# Fitting a minibinder to a helix-turn-helix domain protein

A methionine on the target's first helix lies at the heart of this site, where a binder phenylalanine, glutamine and leucine converge with their neighbors. The target is a helix-turn-helix domain protein from unclassified Planctomycetota, and the binder has 82 residues.

Target sequence: MTIEDLCQRMAALGNPSRMEIYRLLVRAGRPGLSVASVQERVGIPASTLSHHLRRLVEVGLVLQERTGTTLLCSADFAVMEATFALFAAECCADEPETSRCDTSSGKCC

Starting binder: SGEHVERLLRMLSRLERRLERRLREGAAAPAAVREFIGQIRKMKRKIEENPEETEAFLRAFEGDPKAAMRAAFFYALDLLNS

Structure prediction before any mutation:
């Protein structure tokens, strides 16, 4: 996963409706929810929901699977964990090691 | 402000500077990088407007690092979308 992937995923989650949808799918766990169930809980028009889900699928945060006449949506938990891990790691990218104690005074940690 | 807020703001500022460097060096997706920089700046402003609330939230997860990381991630996104 690249920094550009992180940026695209954060951009996708920078929308209140998409964030609400994503949180709902995370809470639902690996079984996910049907598109109808998501719509009922979020309360937005079908075309708006379809647009938001497409965006979340495009960036890899959401998976869709058709089972007969039902379209299931689920959060990709591996992608979620990787995205969060890179977010955290970029803040510490420049220091993999403990600084050695060094001063002109000879202090140590 | 408290110790948890200070650390979070430092972390966000470090990330912001790293992304700015990526833009100067020719990032592959500059529009997405610019958008994320804007998101980080907004998160920092929201935290600075009410640091006691953020400090209380982060302190509540002290002692459970895995839960704290997940909660902090979604908390930051909530600030962004508020």
């Amino acid at each position: 996963m690249t920094i550009e992937d992180l940026c695209q995923r954060m951009a996708a989650l920078g929308n209140p409706s998409r964030m609400e949808i994503y949180r709902l799918l995370v809470r639902a766990g690996r079984p996910g929810l049907s598109v109808a169930s998501v719509q009922e809980r979020v309360g937005i028009p079908a075309s708006t929901l379809s647009h938001h889900l497409r965006r979340l699928v495009e960036v890899g945060l959401v998976l869709q699977e058709r089972t007969g006449t039902t379209l299931l949506c689920s959060a990709d938990f591996a992608v979620m964990e990787a995205t969060f891990a890179l977010f955290a790691a970029e803040c510490c990218a420049d220091e993999p090691e403990t600084s050695r104690c060094d001063t002109s005074s000879g202090k140590c940690c | 402000s408290g110790e948890h807020v200070e650390r979070l703001l430092r972390m966000l500022s470090r990330l912001e500077r790293r992304l700015e460097r990526r833009l100067r060096e020719g990032a592959a997706a500059p529009a997405a990088v610019r958008e994320f920089i804007g998101q980080i700046r907004k998160m920092k402003r929201k935290i600075e407007e009410n640091p006691e609330e953020t400090e209380a939230f982060l302190r509540a997860f002290e002692g459970d690092p895995k839960a704290a990381m997940r909660a902090a991630f979604f908390y930051a996104l909530d600030l962004l979308n508020s």

Nothing here has been tested at the bench: structures and outcomes alike are computed. Each trial makes replacements in the running best and is compared with it.

## Around the target's first helix

Binder L19 rests on target I3, while binder R70 grazes target V26, F77, M80 and F84. Would you expect L19→N with R70→W to loosen the binder's hold?

Yes, the predicted hold loosens. W70 settles against target M80 and E81, but N19 only brushes target I3 and C7. A polar amide probably suits this greasy spot poorly.

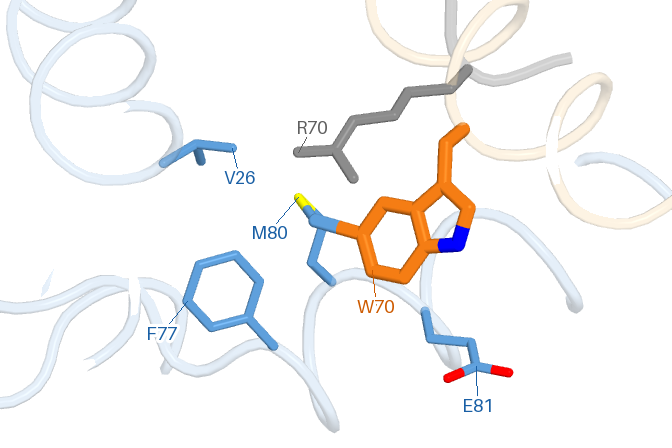
R70→W near target V26, F77, M80 and E81, with the old side chain gray, the new one orange and target residues blue. Each close-up shows one of several predicted models, with close polar atoms joined by dashes; the text counts only contacts that most of the models share.

Binder A32 touches target C7 and Q8, and binder F36 covers target L6, C7, M10 and F87. Can you tell whether A32→L with F36→Q damages the interface?

Yes, predicted binding suffers. L32 keeps alanine's partners, but Q36 reaches only target C7. Uncovering the hydrophobic patch is the likely cost.

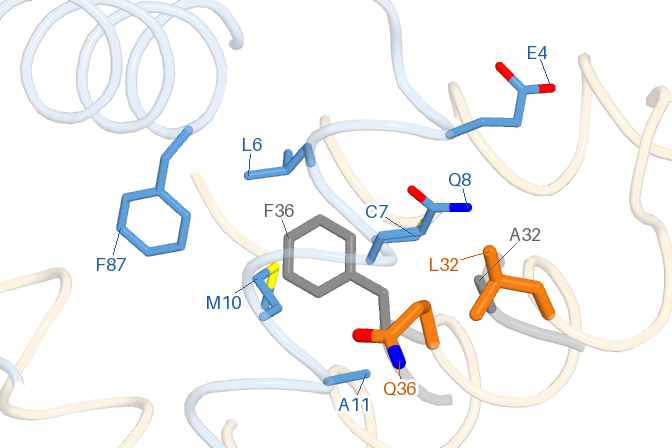
F36→Q and A32→L near target L6, C7, Q8, M10 and F87.

Binder Q39 lies against target M10 and hydrogen-bonds to its backbone; binder M69 touches target F84. Would Q39→W with M69→V be a step backward?

Yes, modelled binding worsens. V69 keeps F84 and adds target A88. W39 shifts to target G14 and F87, and the lost bond to M10 may outweigh that packing.

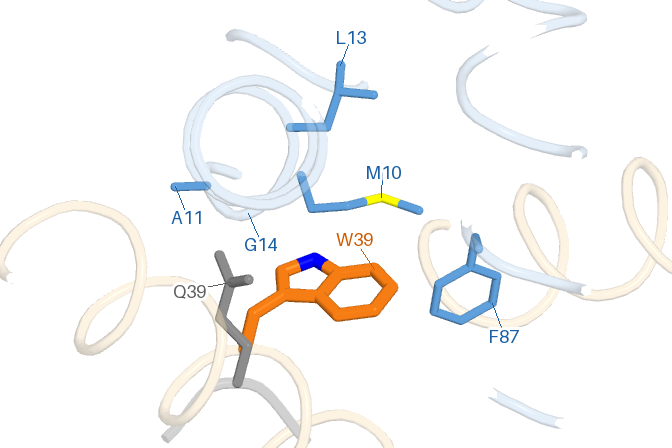
Q39→W near target M10, G14 and F87.

## The flanks and helix 4

Binder R14 bonds to target C91's backbone and pairs with target D94. Binder R70 makes glancing contacts, and L77 meets target M10, L13 and M19. Would you expect R14→W, R70→H and L77→V to weaken the hold?

Yes, it is predicted to weaken. H70 hydrogen-bonds to target E81, but W14 merely leans on target D94 and E95, and V77 retains only M19. Lost polar bonds and valine's shorter reach could both contribute.

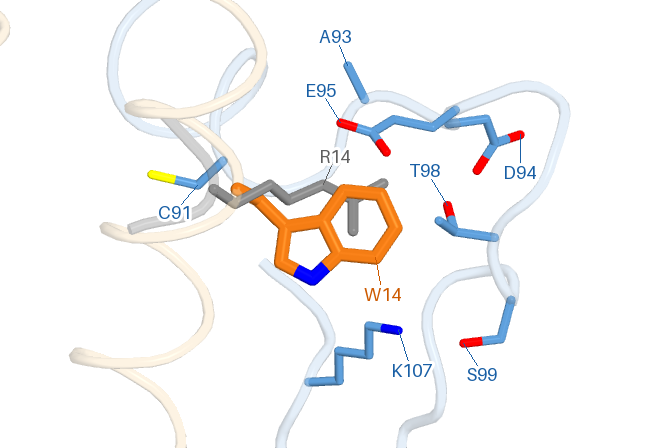
R14→W near target C91, D94 and E95.

Binder F61 has no lasting target contact, while M69 touches target F84. Do F61→H and M69→Q harm the interface?

No, predicted binding benefits, and both join the running best. H61 still has no steady partner, and Q69 moves to target A88. These contacts do not explain the gain.

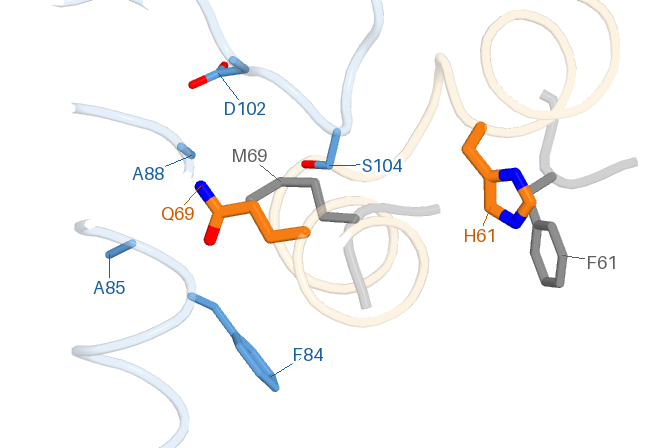
M69→Q and F61→H, with target F84, A85 and A88.

Binder F74 contacts target Y22 and R23, and L77 meets target M10, L13 and M19. Binder N81 bonds to target L13's backbone beside G14 and P16. Would F74→A, L77→F and N81→Q set the binder back?

Yes, computed binding worsens. F77 keeps leucine's partners, but A74 loses touch and Q81 bonds to target R23 instead. Losing the ring or the backbone bond could be responsible.

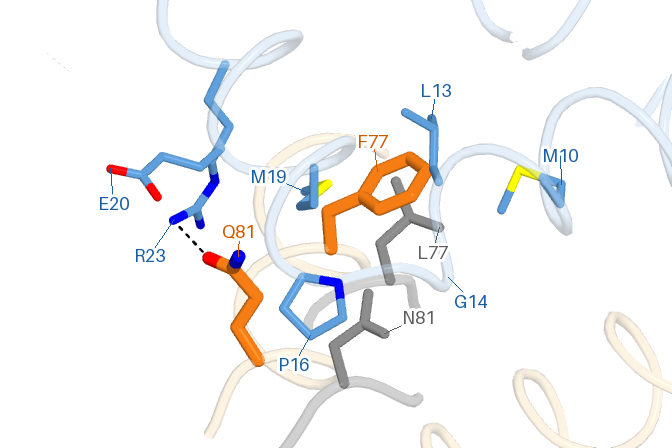
N81→Q and L77→F near target M10, L13, M19 and R23.

## Charged edges and helix 2

Binder R18 forms a salt bridge with target E90, as binder D78 does with target R23. Binder L19 touches target I3. Would you expect R18→Y, L19→I and D78→S to loosen the hold?

Yes, the modelled hold slackens. I19 adds target C7, but Y18 turns to target I3 and S78 only skims target M19. Removing the charge pairs probably matters.

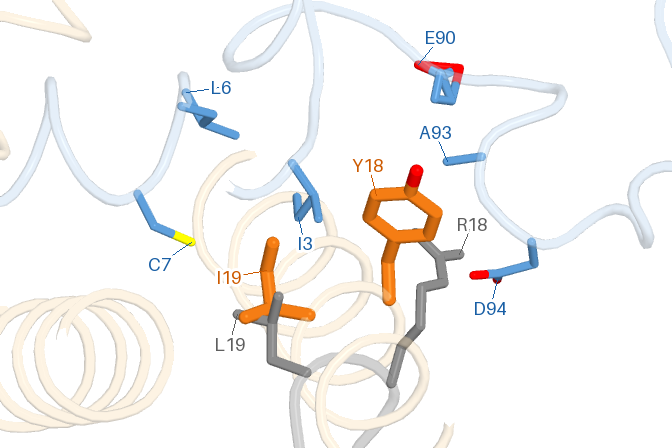
R18→Y and L19→I near target I3, C7 and E90.

Binder A32 sits against target C7 and Q8, while L80 grazes target M10. Can you tell whether A32→R with L80→V hurts the interface?

No harm is predicted: binding improves, and both enter the running best. R32 hydrogen-bonds to Q8 and touches target A11, though it approaches the like-charged target R55. V80 just brushes target G14. The new bond may help, but neither replacement is tested alone.

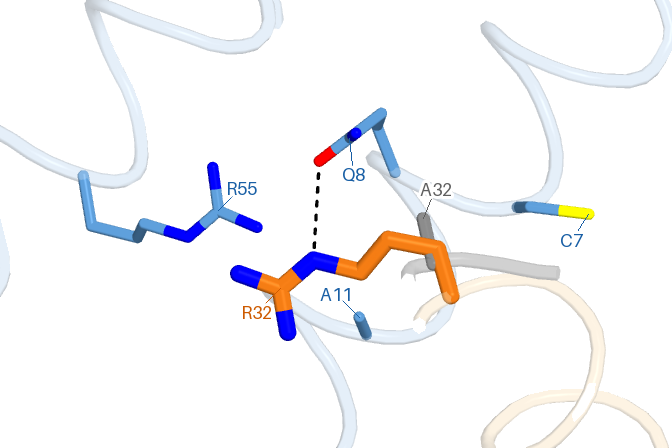
A32→R near target C7, Q8, A11 and R55.

Binder R18 pairs with target E90 and touches A93; binder E35 rests on target A11. Would R18→Q with E35→Y be a step backward?

Yes, predicted binding worsens sharply. Y35 stays on A11, but neutral Q18 leaves E90, and binder R32 loses its bond to target Q8. The missing charge at 18 is again a suspect.

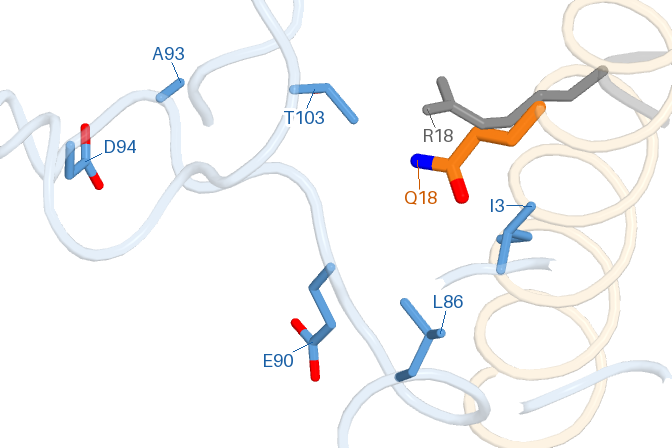
R18→Q near target I3, L86, E90 and A93.

Binder R14 now pairs with target E95, R18 pairs with target E90, and A28 grazes target E4. Would you expect R14→N, R18→K and A28→H to relax the hold?

No, the predicted hold is about the same, so the running best stays. N14 hydrogen-bonds to E95, H28 meets E4, and K18 preserves the E90 salt bridge. Either positive side chain seems serviceable at 18.

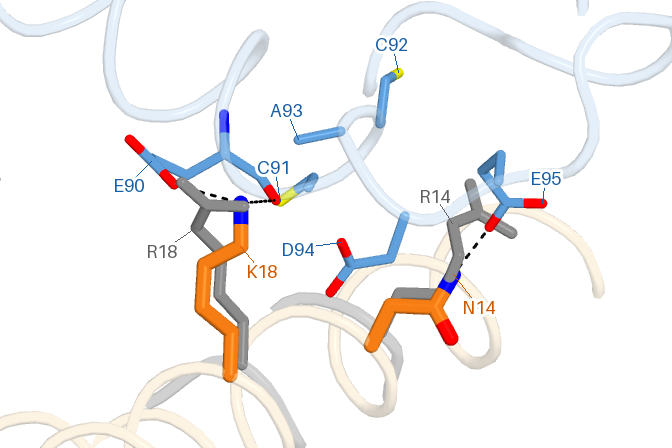
R14→N and R18→K near target E90 and E95.

Binder R22 touches target I3 and pairs with E4, while binder R32 bonds to target Q8. Do R22→E and R32→A damage the interface?

No, modelled binding roughly holds, and neither is kept. E22 retains I3 without the salt bridge, A32 returns to target C7 and Q8, and binder V33 regains C7. Neither arginine looks essential.

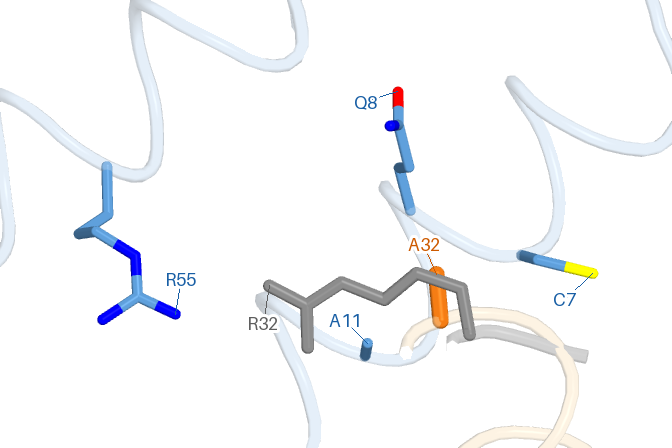
R32→A near target C7, Q8, A11 and R55.

## The hydrophobic center and its rim

Binder F36 covers target L6, C7, M10 and F87, and binder F74 meets target M19, Y22 and F84. Would F36→Q with F74→Y set the binder back?

Yes, computed binding is far worse. Q36 again keeps only C7, while Y74 loses Y22. Both trials containing Q36 fare badly, suggesting that this patch needs hydrophobic cover.

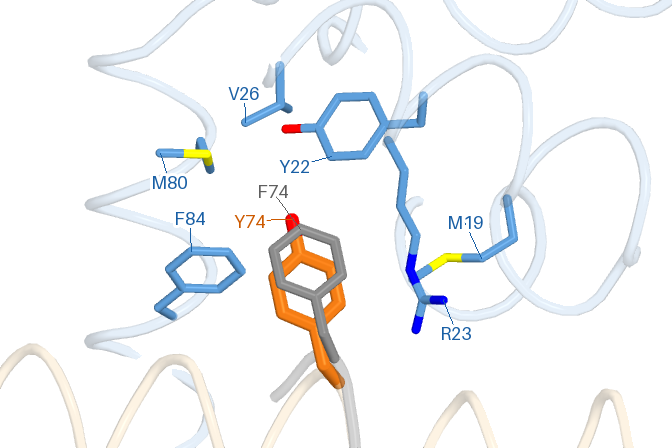
F74→Y near target M19, Y22 and F84.

Binder Q39 bonds to target M10's backbone, and F74 lies against target M19, Y22 and F84. Would you expect Q39→Y with F74→W to loosen the hold?

Yes, the predicted hold loosens greatly. Y39 bonds to target A11's backbone instead, and W74 spreads onto target R23 and V26. The larger rings may disturb the fit, since binder R32 loses its bond to target Q8.

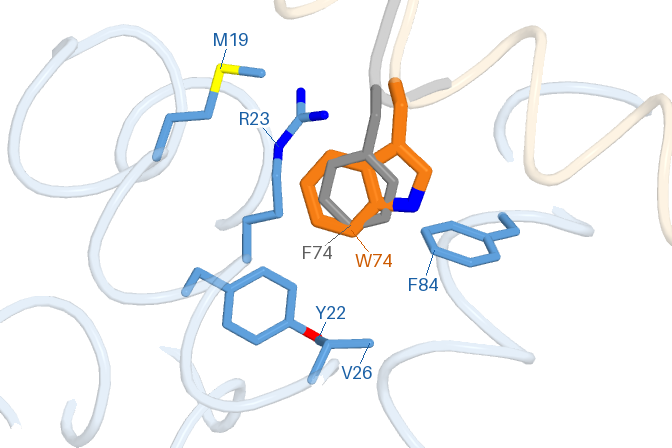
F74→W near target M19, Y22, R23, V26 and F84.

Binder Q69 skims target F84, A85 and A88, while N81 bonds to the backbone of target L13 and N15. Can you tell whether Q69→M with N81→T harms the interface?

Yes, predicted binding suffers. M69 returns to F84, and T81 nestles against target G14, N15, P16 and M19 without the backbone bonds. Their loss is a plausible cause, though this trial also undoes part of an earlier improvement.

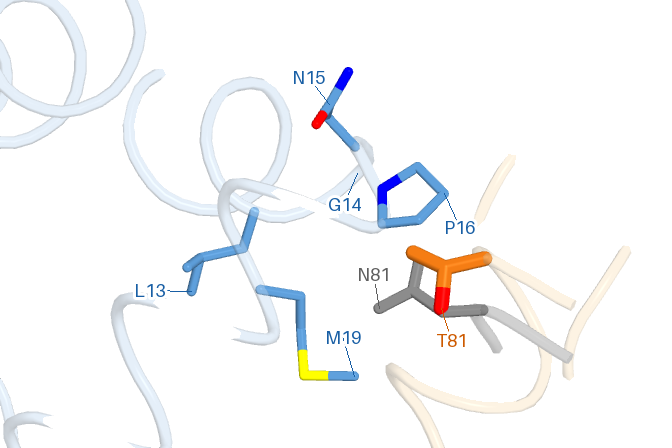
N81→T near target L13, G14, N15, P16 and M19.

Binder M11 touches target C91, and R22 meets target I3 and pairs with E4. Would M11→L with R22→L be a step backward?

No, the prediction is more like standing still, and the running best stays. L11 moves to target F87 and A88. L22 touches E4, while the backbone of binder A28 and A29 bonds to that glutamate, perhaps offsetting the lost salt bridge.

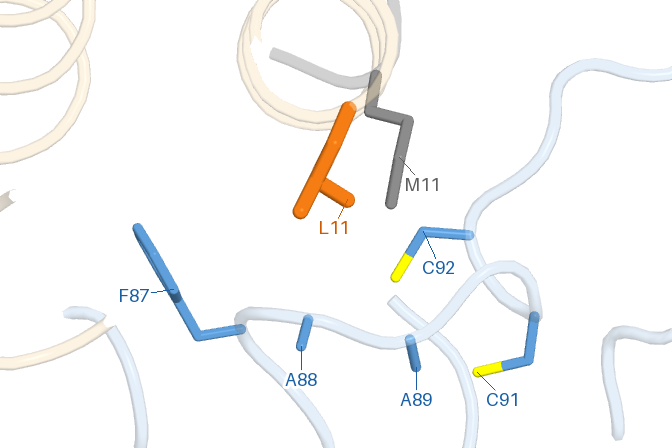
M11→L near target F87, A88 and C91.

Binder R32 bonds to target Q8 near R55, binder D64 has no steady partner, and binder D78 pairs with target R23. Would you expect R32→A, D64→N and D78→E to weaken the hold?

No, the modelled hold tightens, and all three enter the running best. A32 returns to target C7 and Q8, and N64 remains out of contact. The longer E78 keeps R23 while reaching target M19. That reach, or relief from repulsion near R55, may help, although R32→A brought no gain alongside R22→E.

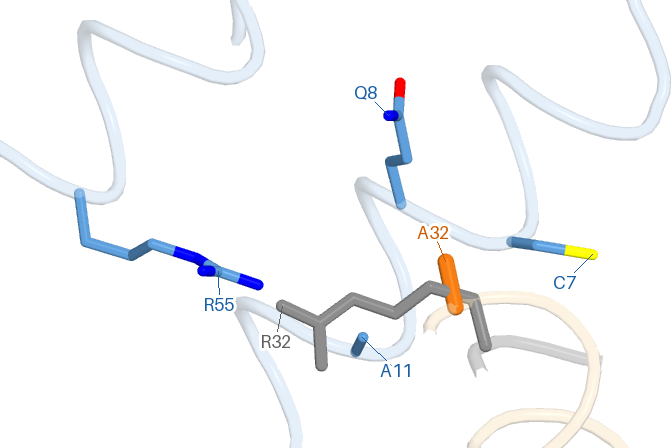
R32→A beside target C7, Q8, A11 and R55.

Binder L12 touches target C91, F36 covers target L6, C7, M10 and F87, and N81 bonds to the backbone of target L13 and N15. Do L12→F, F36→L and N81→V damage the interface?

Yes, predicted binding suffers. F12 moves to F87, which the smaller L36 no longer reaches. V81 keeps its neighbors, but its side chain cannot hydrogen-bond, which probably contributes.

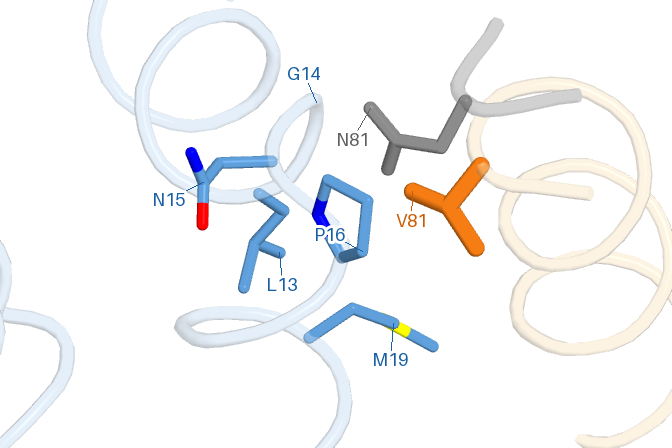
N81→V near target L13, G14, N15, P16 and M19.

## The resulting complex

The best design overall carries F61→H, D64→N, M69→Q, D78→E and L80→V, with A32 restored. It is predicted to bind far better than the start, with a confidently modelled interface.

Final binder: SGEHVERLLRMLSRLERRLERRLREGAAAPAAVREFIGQIRKMKRKIEENPEETEAFLRAHEGNPKAAQRAAFFYALELVNS

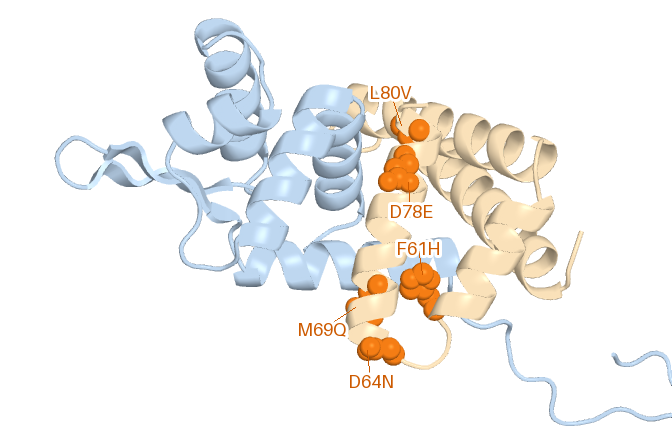
The whole final complex, with the target pale blue, the binder pale orange and side chains that differ from the start as orange spheres.

## What this target wants

Because replacements come in groups, individual preferences are inferences. The predictions favor a hydrophobic center: binder F36, F73 and L77 around target M10, with F74 against target Y22 and F84. Around it, they favor amides that reach the target's backbone: binder Q39 for M10, and N81 for L13 and N15.

At the edges, they favor arginine or lysine at binder 18 facing target E90, and an acid at binder 78 facing target R23, glutamate in the best design. Binder positions 11, 22 and 32 appear more tolerant.

The predictions argue against a polar or smaller residue at 36, bulky rings at 39, a neutral residue at 18, and the replacements tried at 74 and 81. Extra contact seems a poor trade for a well-placed backbone bond.